Client: My target is a VapC family toxin from a type II toxin-antitoxin system of an Anaerolineales bacterium: MPLFKGVPSVVERVRQHRDLYGHLNITIITYYEVMKGHEYVGALDRQKLFDEFCGLNNVIPLEQAASRRAAQVYADLRRRGNLIPDADILIAGIALAGDYVLVTQNVKHFQRVPGLRVENWLS

My starting design is a 72-residue minibinder: MSFSSGSELIFSFSFKTFDRIVKFIRKAKSEKMSKEKIDRLLVVLLVFSEDFDEDELEEVFEEAKKALKKLE

Computed backbone of the complex, before any changes:
């Protein structure tokens, strides 16, 4: 019980989001990163399972506005000597452009991005 | 500790994170769970996956199934 008391809370938060928006969101960048790993190892069954998951949810494309925000993030981080991987910068750009809250376990990278709302649901 | 409960969320995770939960997808399918229930289970597992070892994730899987059943 004490070790996993957060599970009912996470289930409820996911339910509330789905009730309000009809789906969950992932970025096309996350889609790419998962699929390129499966392509490299030739894991066709896992690709199919991931596509099924994505088909029940929303995969957010990288559009011009998000690309512009990502470029601004890149320039800011580079001036500070504080770069994070390009994939993370693009994810941040999508989240900023769409005013999303980013749920991730990789808080260290995303904390560097000004104005980005980041949540780690286990903390 | 007030979270923005009405805010729209984006989830981000790695290839390895998704790969770790594949066995639970297969287990849920063998238990003949609906695609909707499997989807809800997966999101919970993705949230917990990087902080928990394999045995702990199995417990998360069982707790998540229990919590989802209560919402029915």
């Amino acid at each position: 019980m004490p070790l996993f008391k957060g599970v009912p809370s996470v289930v409820e938060r996911v339910r509330q989001h789905r009730d309000l928006y009809g789906h969950l969101n992932i970025t096309i960048i996350t889609y790419y990163e998962v699929m390129k790993g499966h392509e490299y190892v030739g894991a066709l069954d896992r690709q199919k399972l991931f596509d099924e998951f994505c088909g029940l949810n929303n995969v957010i494309p990288l559009e011009q506005a998000a690309s512009r925000r990502a470029a601004q993030v890149y320039a800011d981080l580079r001036r500070r000597g504080n770069l994070i991987p390009d994939a993370d910068i693009l994810i941040a750009g999508i989240a900023l452009a769409g005013d999303y809250v980013l749920v991730t376990q990789n808080v260290k990278h995303f904390q560097r991005v000004p104005g980005l709302r980041v949540e780690n649901w286990l903390s | 500790m007030s979270f923005s409960s009405g805010s729209e969320l984006i989830f981000s995770f790695s290839f390895k994170t998704f790969d770790r939960i594949v066995k639970f997808i297969r287990k849920a399918k063998s238990e003949k769970m609906s695609k909707e229930k499997i989807d809800r289970l997966l999101v919970v597992l993705l949230v917990f996956s990087e902080d928990f070892d394999e045995d702990e994730l199995e417990e998360v899987f069982e707790e998540a199934k229990k919590a989802l059943k209560k919402l029915e």

Where do they meet?

Consultant: The binder's strand, residues 9 to 12, pairs with the target backbone at N25 and V103. Its first helix covers target V34, H38 and R46, while its second and third lie along the target helix carrying V7, V11, R15 and R18. All structures and binding effects here are computed predictions, not laboratory measurements.

Client: With that design as the baseline, what does L46Y+V47S+E56L do?

Consultant: It ranks worse. In the binder's second helix, S47 keeps the backbone hydrogen bond to target Q105 but loses valine's contacts with target V10 and L122. Serine probably suits this greasy patch poorly, though the other mutations may contribute.

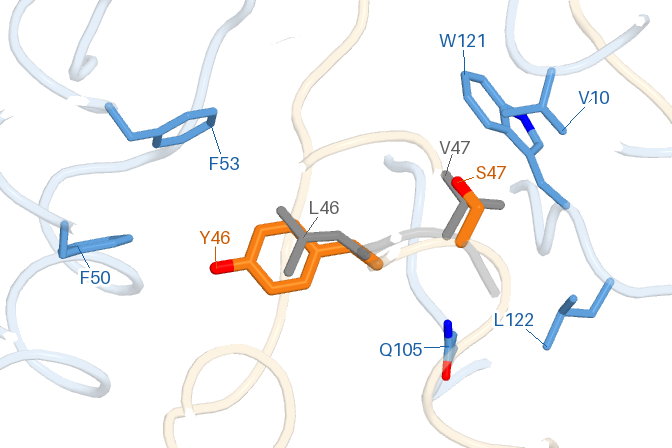
V47S and L46Y near target V10, Q105 and L122, with old side chains gray, new ones orange and target residues blue. Each close-up shows one of several predicted models, with close polar atoms joined by dashes; the discussion ignores those that don't recur across predictions.

Client: And L9N+F15L+F18L+D19P?

Consultant: This mutant is predicted to be severely damaging. Binder N9 loses target V101 and W121, L18 loses target V34 and F50, and P19 gives up the salt bridge to target R46. Proline may also distort the first helix.

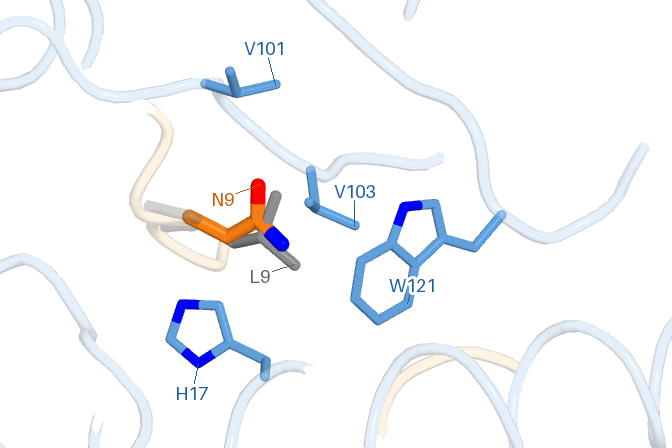
L9N beside target H17, V101, V103 and W121.

Client: What about E8Y+F11Y+R26H+V60F?

Consultant: It underperforms in silico. Binder Y11 keeps phenylalanine's contacts, but Y8 loses hydrogen bonds to target Y21 and N25, and H26 loses the salt bridge to target D45. Those losses may outweigh F60's new reach to target F4 and L122.

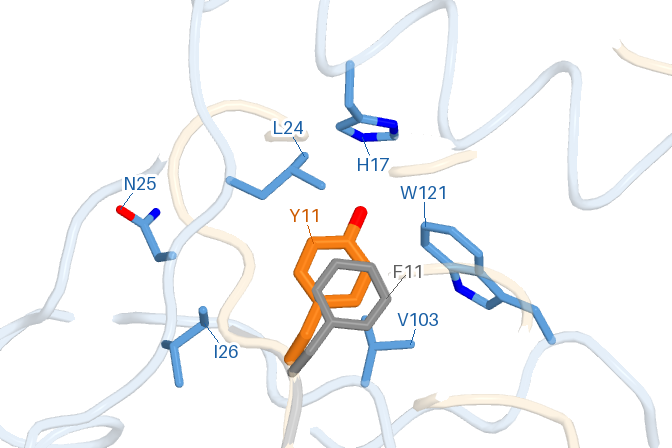
F11Y beside target L24, V103 and W121.

Client: How does D19Q+V22D+D39R+R40D fare?

Consultant: It is predicted to bind worse. The salt bridge to target R46 moves from binder position 19 to 22, and the one to target R18 from 39 to 40. However, R39 now puts a positive charge beside that same R18, plausibly offsetting the relief from removing R40.

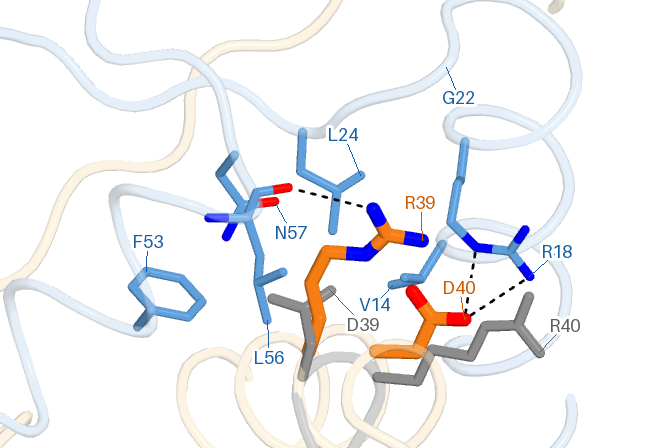
D39R and R40D near target R18, L56 and N57.

Client: And F3L+I10V+E50A+L68E?

Consultant: It is predicted to be neutral, so the baseline stays. Binder V10 preserves the strand pairing, L3 loses target R13 and E119, and E68 gains a salt bridge to target R15. The changes may cancel, or each may matter little.

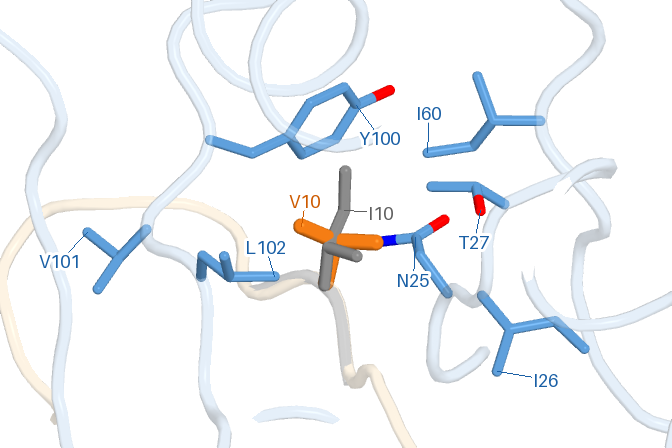
I10V among target I60, Y100 and L102.

Client: What happens with E8V+F11Y+E56D+A67P?

Consultant: It ranks far worse. Binder Y11 gains a hydrogen bond to target H17, but V8 loses those to target Y21 and N25. P67 no longer touches target V11, and its missing backbone NH probably disrupts the third helix.

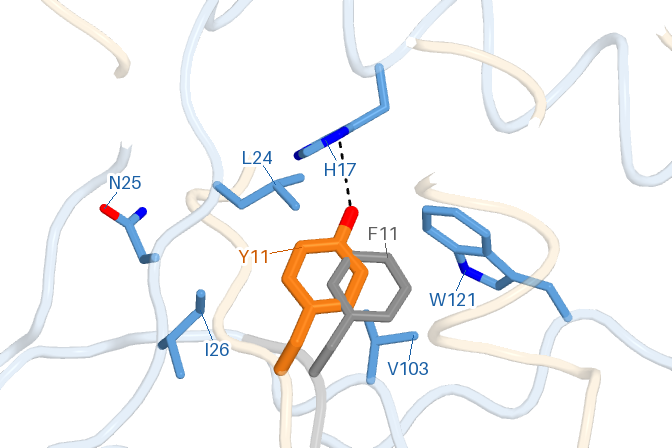
F11Y near target H17, L24 and V103.

Client: And F13Y+S14A+F18M+F48Y?

Consultant: That is predicted to be strongly deleterious. Binder Y13 leaves the pocket of target I26, T30, V34 and F50 for T104 and Q105, perhaps because burying a hydroxyl is costly. M18 also loses target V34 and H38. Y48's new hydrogen bonds to the target backbone do not rescue the mutant.

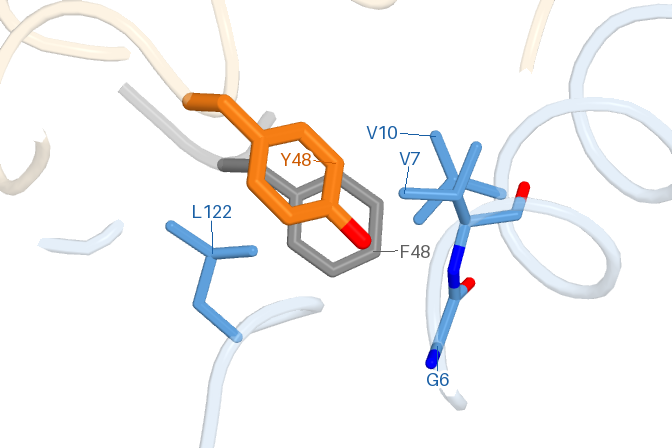
F48Y beside target G6, V7, V10 and L122.

Client: What about L9W+I10F+V47H+E50H?

Consultant: It underperforms in silico. The larger strand residues touch more of the target, W9 adding target V14 and L24, and F10 reaching target I91 and I94. Binder H47 loses target L122. Crowding is possible, but the contacts offer no clear explanation.

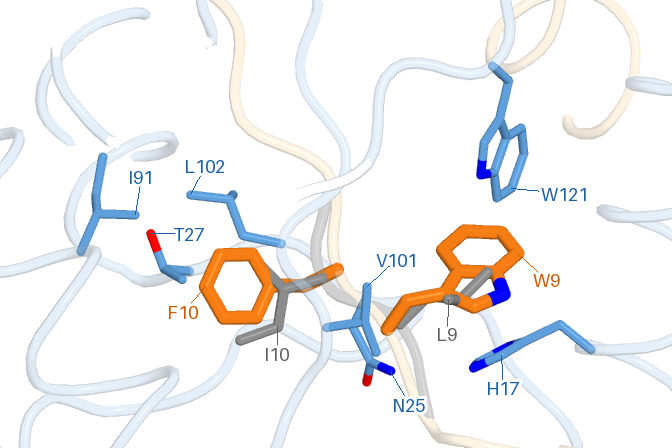
I10F and L9W among target H17, I91, L102 and W121.

Client: And L9H+F11L+E50H?

Consultant: It is predicted to be tolerated, without replacing the baseline. Binder H9 keeps leucine's contacts and adds a hydrogen bond to target E119. L11 loses target L24 and W121 but stays paired with target N25, suggesting the ring at 11 is dispensable.

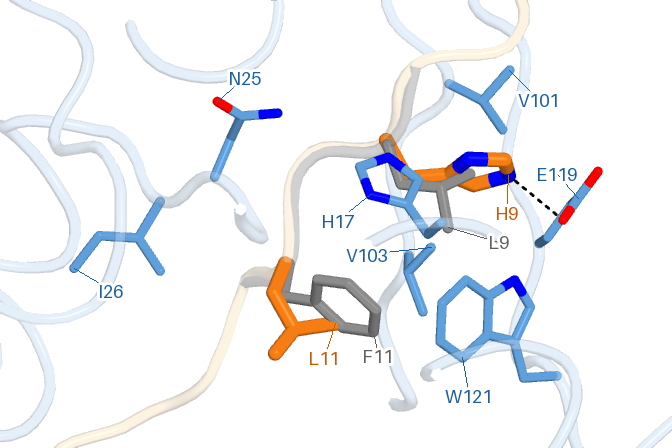
L9H and F11L near target N25, E119 and W121.

Client: How about E8N+L9V+F15L+E63Q?

Consultant: It ranks better and becomes the baseline. Binder N8 adds a hydrogen bond to target H17, and Q63 reaches target F4. The smaller V9 and L15 keep their predecessors' partners. The added bond and valine's preference for strands may help, but no mutation is isolated.

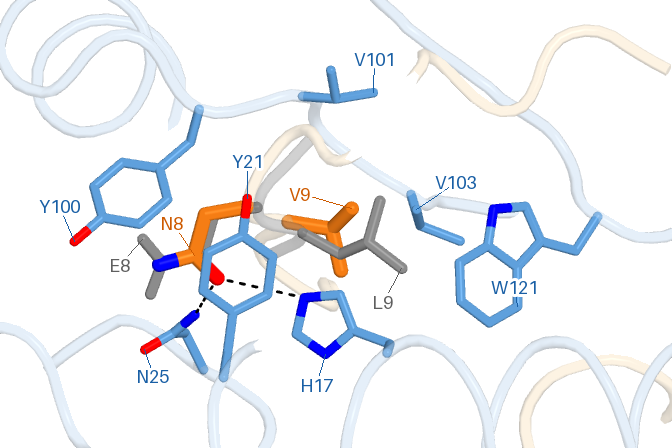
L9V and E8N beside target H17, Y21, N25 and V101.

Client: From there, what does D39S+R40D+L42I do?

Consultant: It is predicted to be beneficial, and all three carry forward. Binder D40 replaces a like-charge encounter with salt bridges to target R15 and R18. S39 hydrogen-bonds to target R18 and N57, while I42 still rests against target F53. Charge matching is the likely reason; the earlier mutant containing R40D differed, among other things, in having arginine next door.

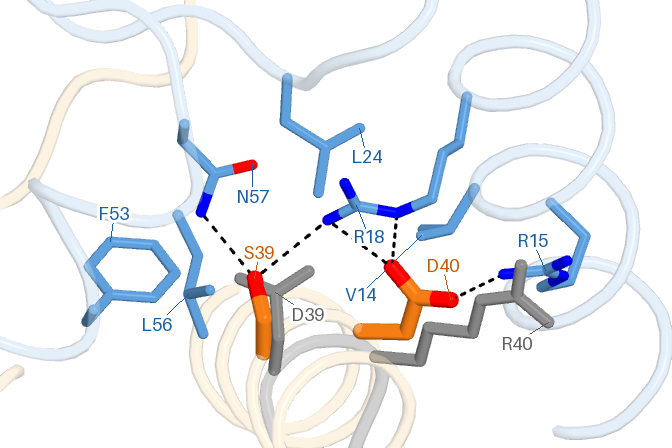
D39S and R40D near target R15, R18 and N57.

Client: And M1Q+R26K+L71M?

Consultant: It ranks about the same and is not kept. Binder Q1 has no lasting target contact, and K26 preserves the salt bridge to target D45. M71 newly touches target V11 and R15, without evident net gain.

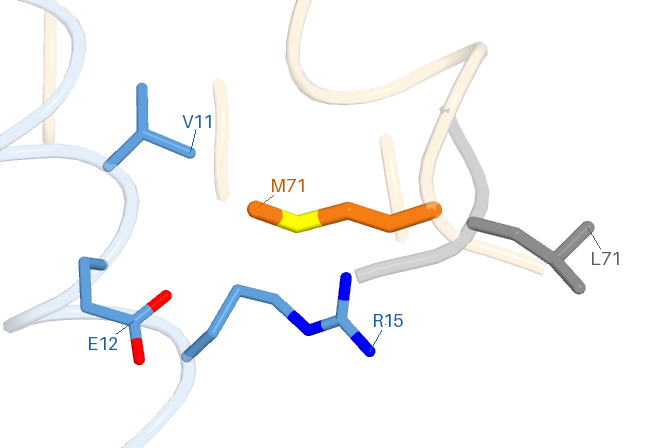
L71M beside target V11, E12 and R15.

Client: What about F13L+E59P+A67L?

Consultant: It is predicted to bind worse. Binder L13 keeps target T30 but loses I26 and F50, suggesting it underfills the pocket. P59 loses target F4 and may strain the third helix.

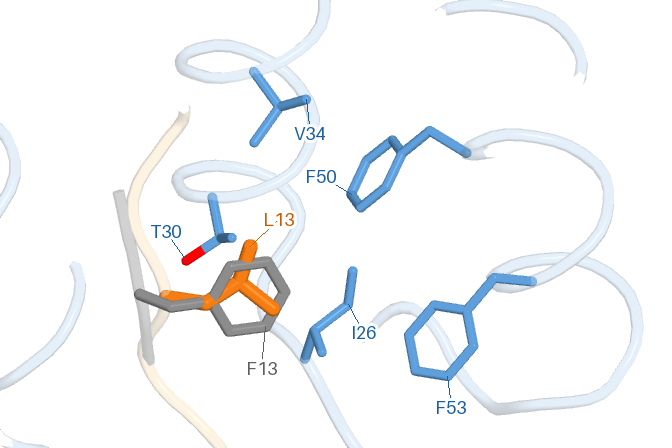
F13L among target I26, T30 and F50.

Client: And F11L+T17Q+D19N+L71M?

Consultant: This mutant outperforms the baseline in silico and replaces it. Binder N19 trades the salt bridge to target R46 for a hydrogen bond, keeping its bond to target H38. L11 loses target W121, Q17 grazes target Q105, and M71 meets target V11 and R15. Binder F13 and F18 also regain target V34. Since F11L and L71M appeared in neutral mutants, the first helix's changes may matter more, though the background differs.

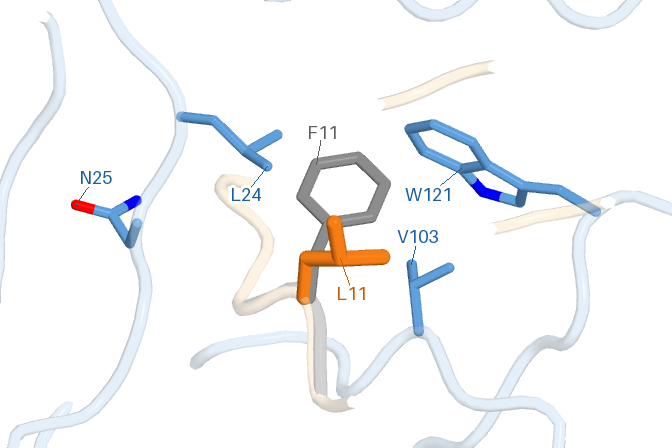
F11L beside target L24, N25, V103 and W121.

Client: How does V22D+V43W+V44M+F48Y compare?

Consultant: It ranks worse. Binder W43 loses target F53, M44 exchanges target V14 for V7, and Y48 loses target L3. D22 gains a salt bridge to target R46, while R26 loses its bridge to target D45. Extra bulk may unsettle the second helix's fit.

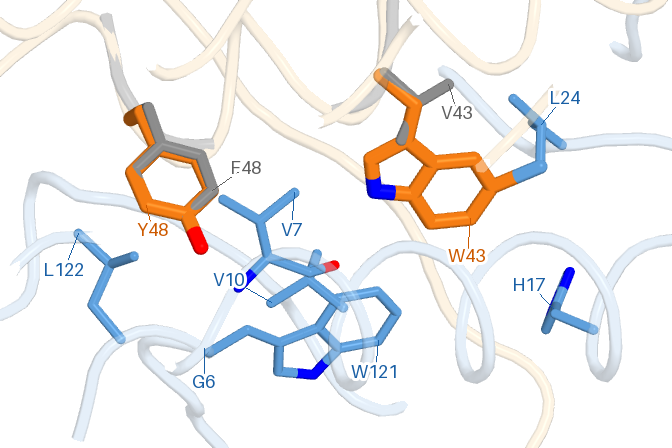
F48Y and V43W near target V7, V10, L24 and L122.

Client: And F13K+N19S+K29I+E59A?

Consultant: It is predicted to be damaging. Binder K13 abandons the hydrophobic pocket for a salt bridge to target D88, and I29 loses the bridge to target E52. S19 keeps asparagine's hydrogen bonds, making it a less likely cause.

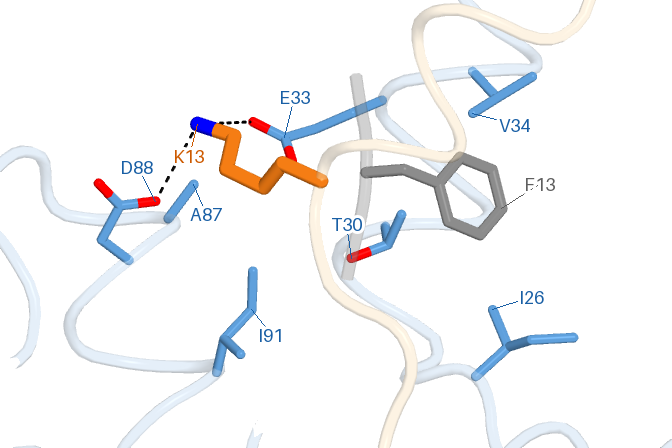
F13K with target I26, T30, V34 and D88.

Client: What about V9S+E36P+E50Q+A64S?

Consultant: It is predicted to be neutral, leaving the baseline unchanged. Binder S9 sheds valine's packing but retains backbone hydrogen bonds to target H17 and N25, which may matter more here. Q50 adds a bond to target Q105's backbone. P36 only brushes target R18; proline is perhaps tolerated near the helix's start.

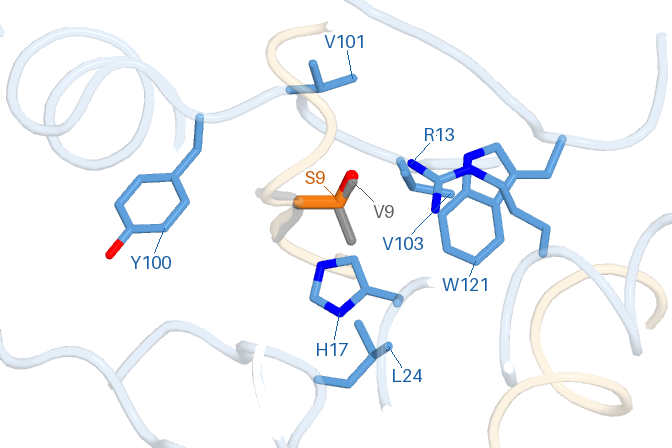
V9S near target H17, V101, V103 and W121.

Client: And F13L+N19W+R26L+S39K?

Consultant: It is predicted to bind far worse. Binder L13 has no stable target contact, W19 loses hydrogen bonds to target H38 and R46, and L26 loses the bridge to target D45. K39 bonds to target G22's backbone instead of N57. The pocket and polar losses probably compound.

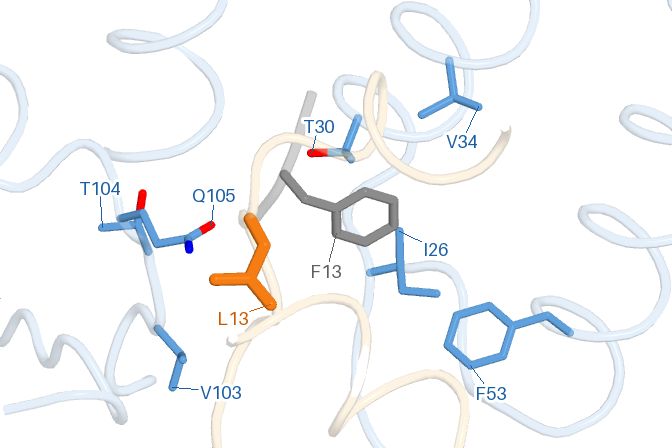
F13L with target I26, T30, V34 and F53.

Client: Which design comes out best?

Consultant: The one carrying E8N+L9V+F11L+F15L+T17Q+D19N+D39S+R40D+L42I+E63Q+L71M. It ranks far better than the start, with a confidently predicted interface: MSFSSGSNVILSFSLKQFNRIVKFIRKAKSEKMSKEKISDLIVVLLVFSEDFDEDELEEVFEQAKKALKKME

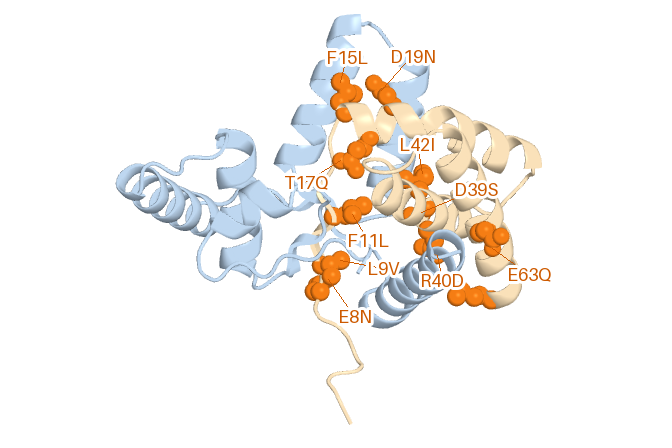
The final complex, with the target pale blue, the binder pale orange and side chains that differ from the start as orange spheres.

Client: So what does this target want?

Consultant: Mutations come in groups, so each preference is an inference. The predictions favor a strand paired with target N25 and V103, preceded by a hydrogen-bonding asparagine at binder position 8. Position 9 accepts several side chains, and aliphatic residues suffice at 10 and 11.

They favor keeping binder F13 in its hydrophobic pocket and F18 nearby, since every mutant replacing either ranks worse. Likewise, binder V43, V44, V47 and F48 suit the nonpolar surface around target V10, V14 and L122.

Among polar contacts, they favor a hydrogen-bonding residue at binder 19, positive charges at 26 and 29 facing target D45 and E52, and a small neutral residue at 39 beside an aspartate at 40 facing target R15 and R18. They disfavor positive charge near those arginines, extra bulk at binder 43 and 44, and proline well inside a helix.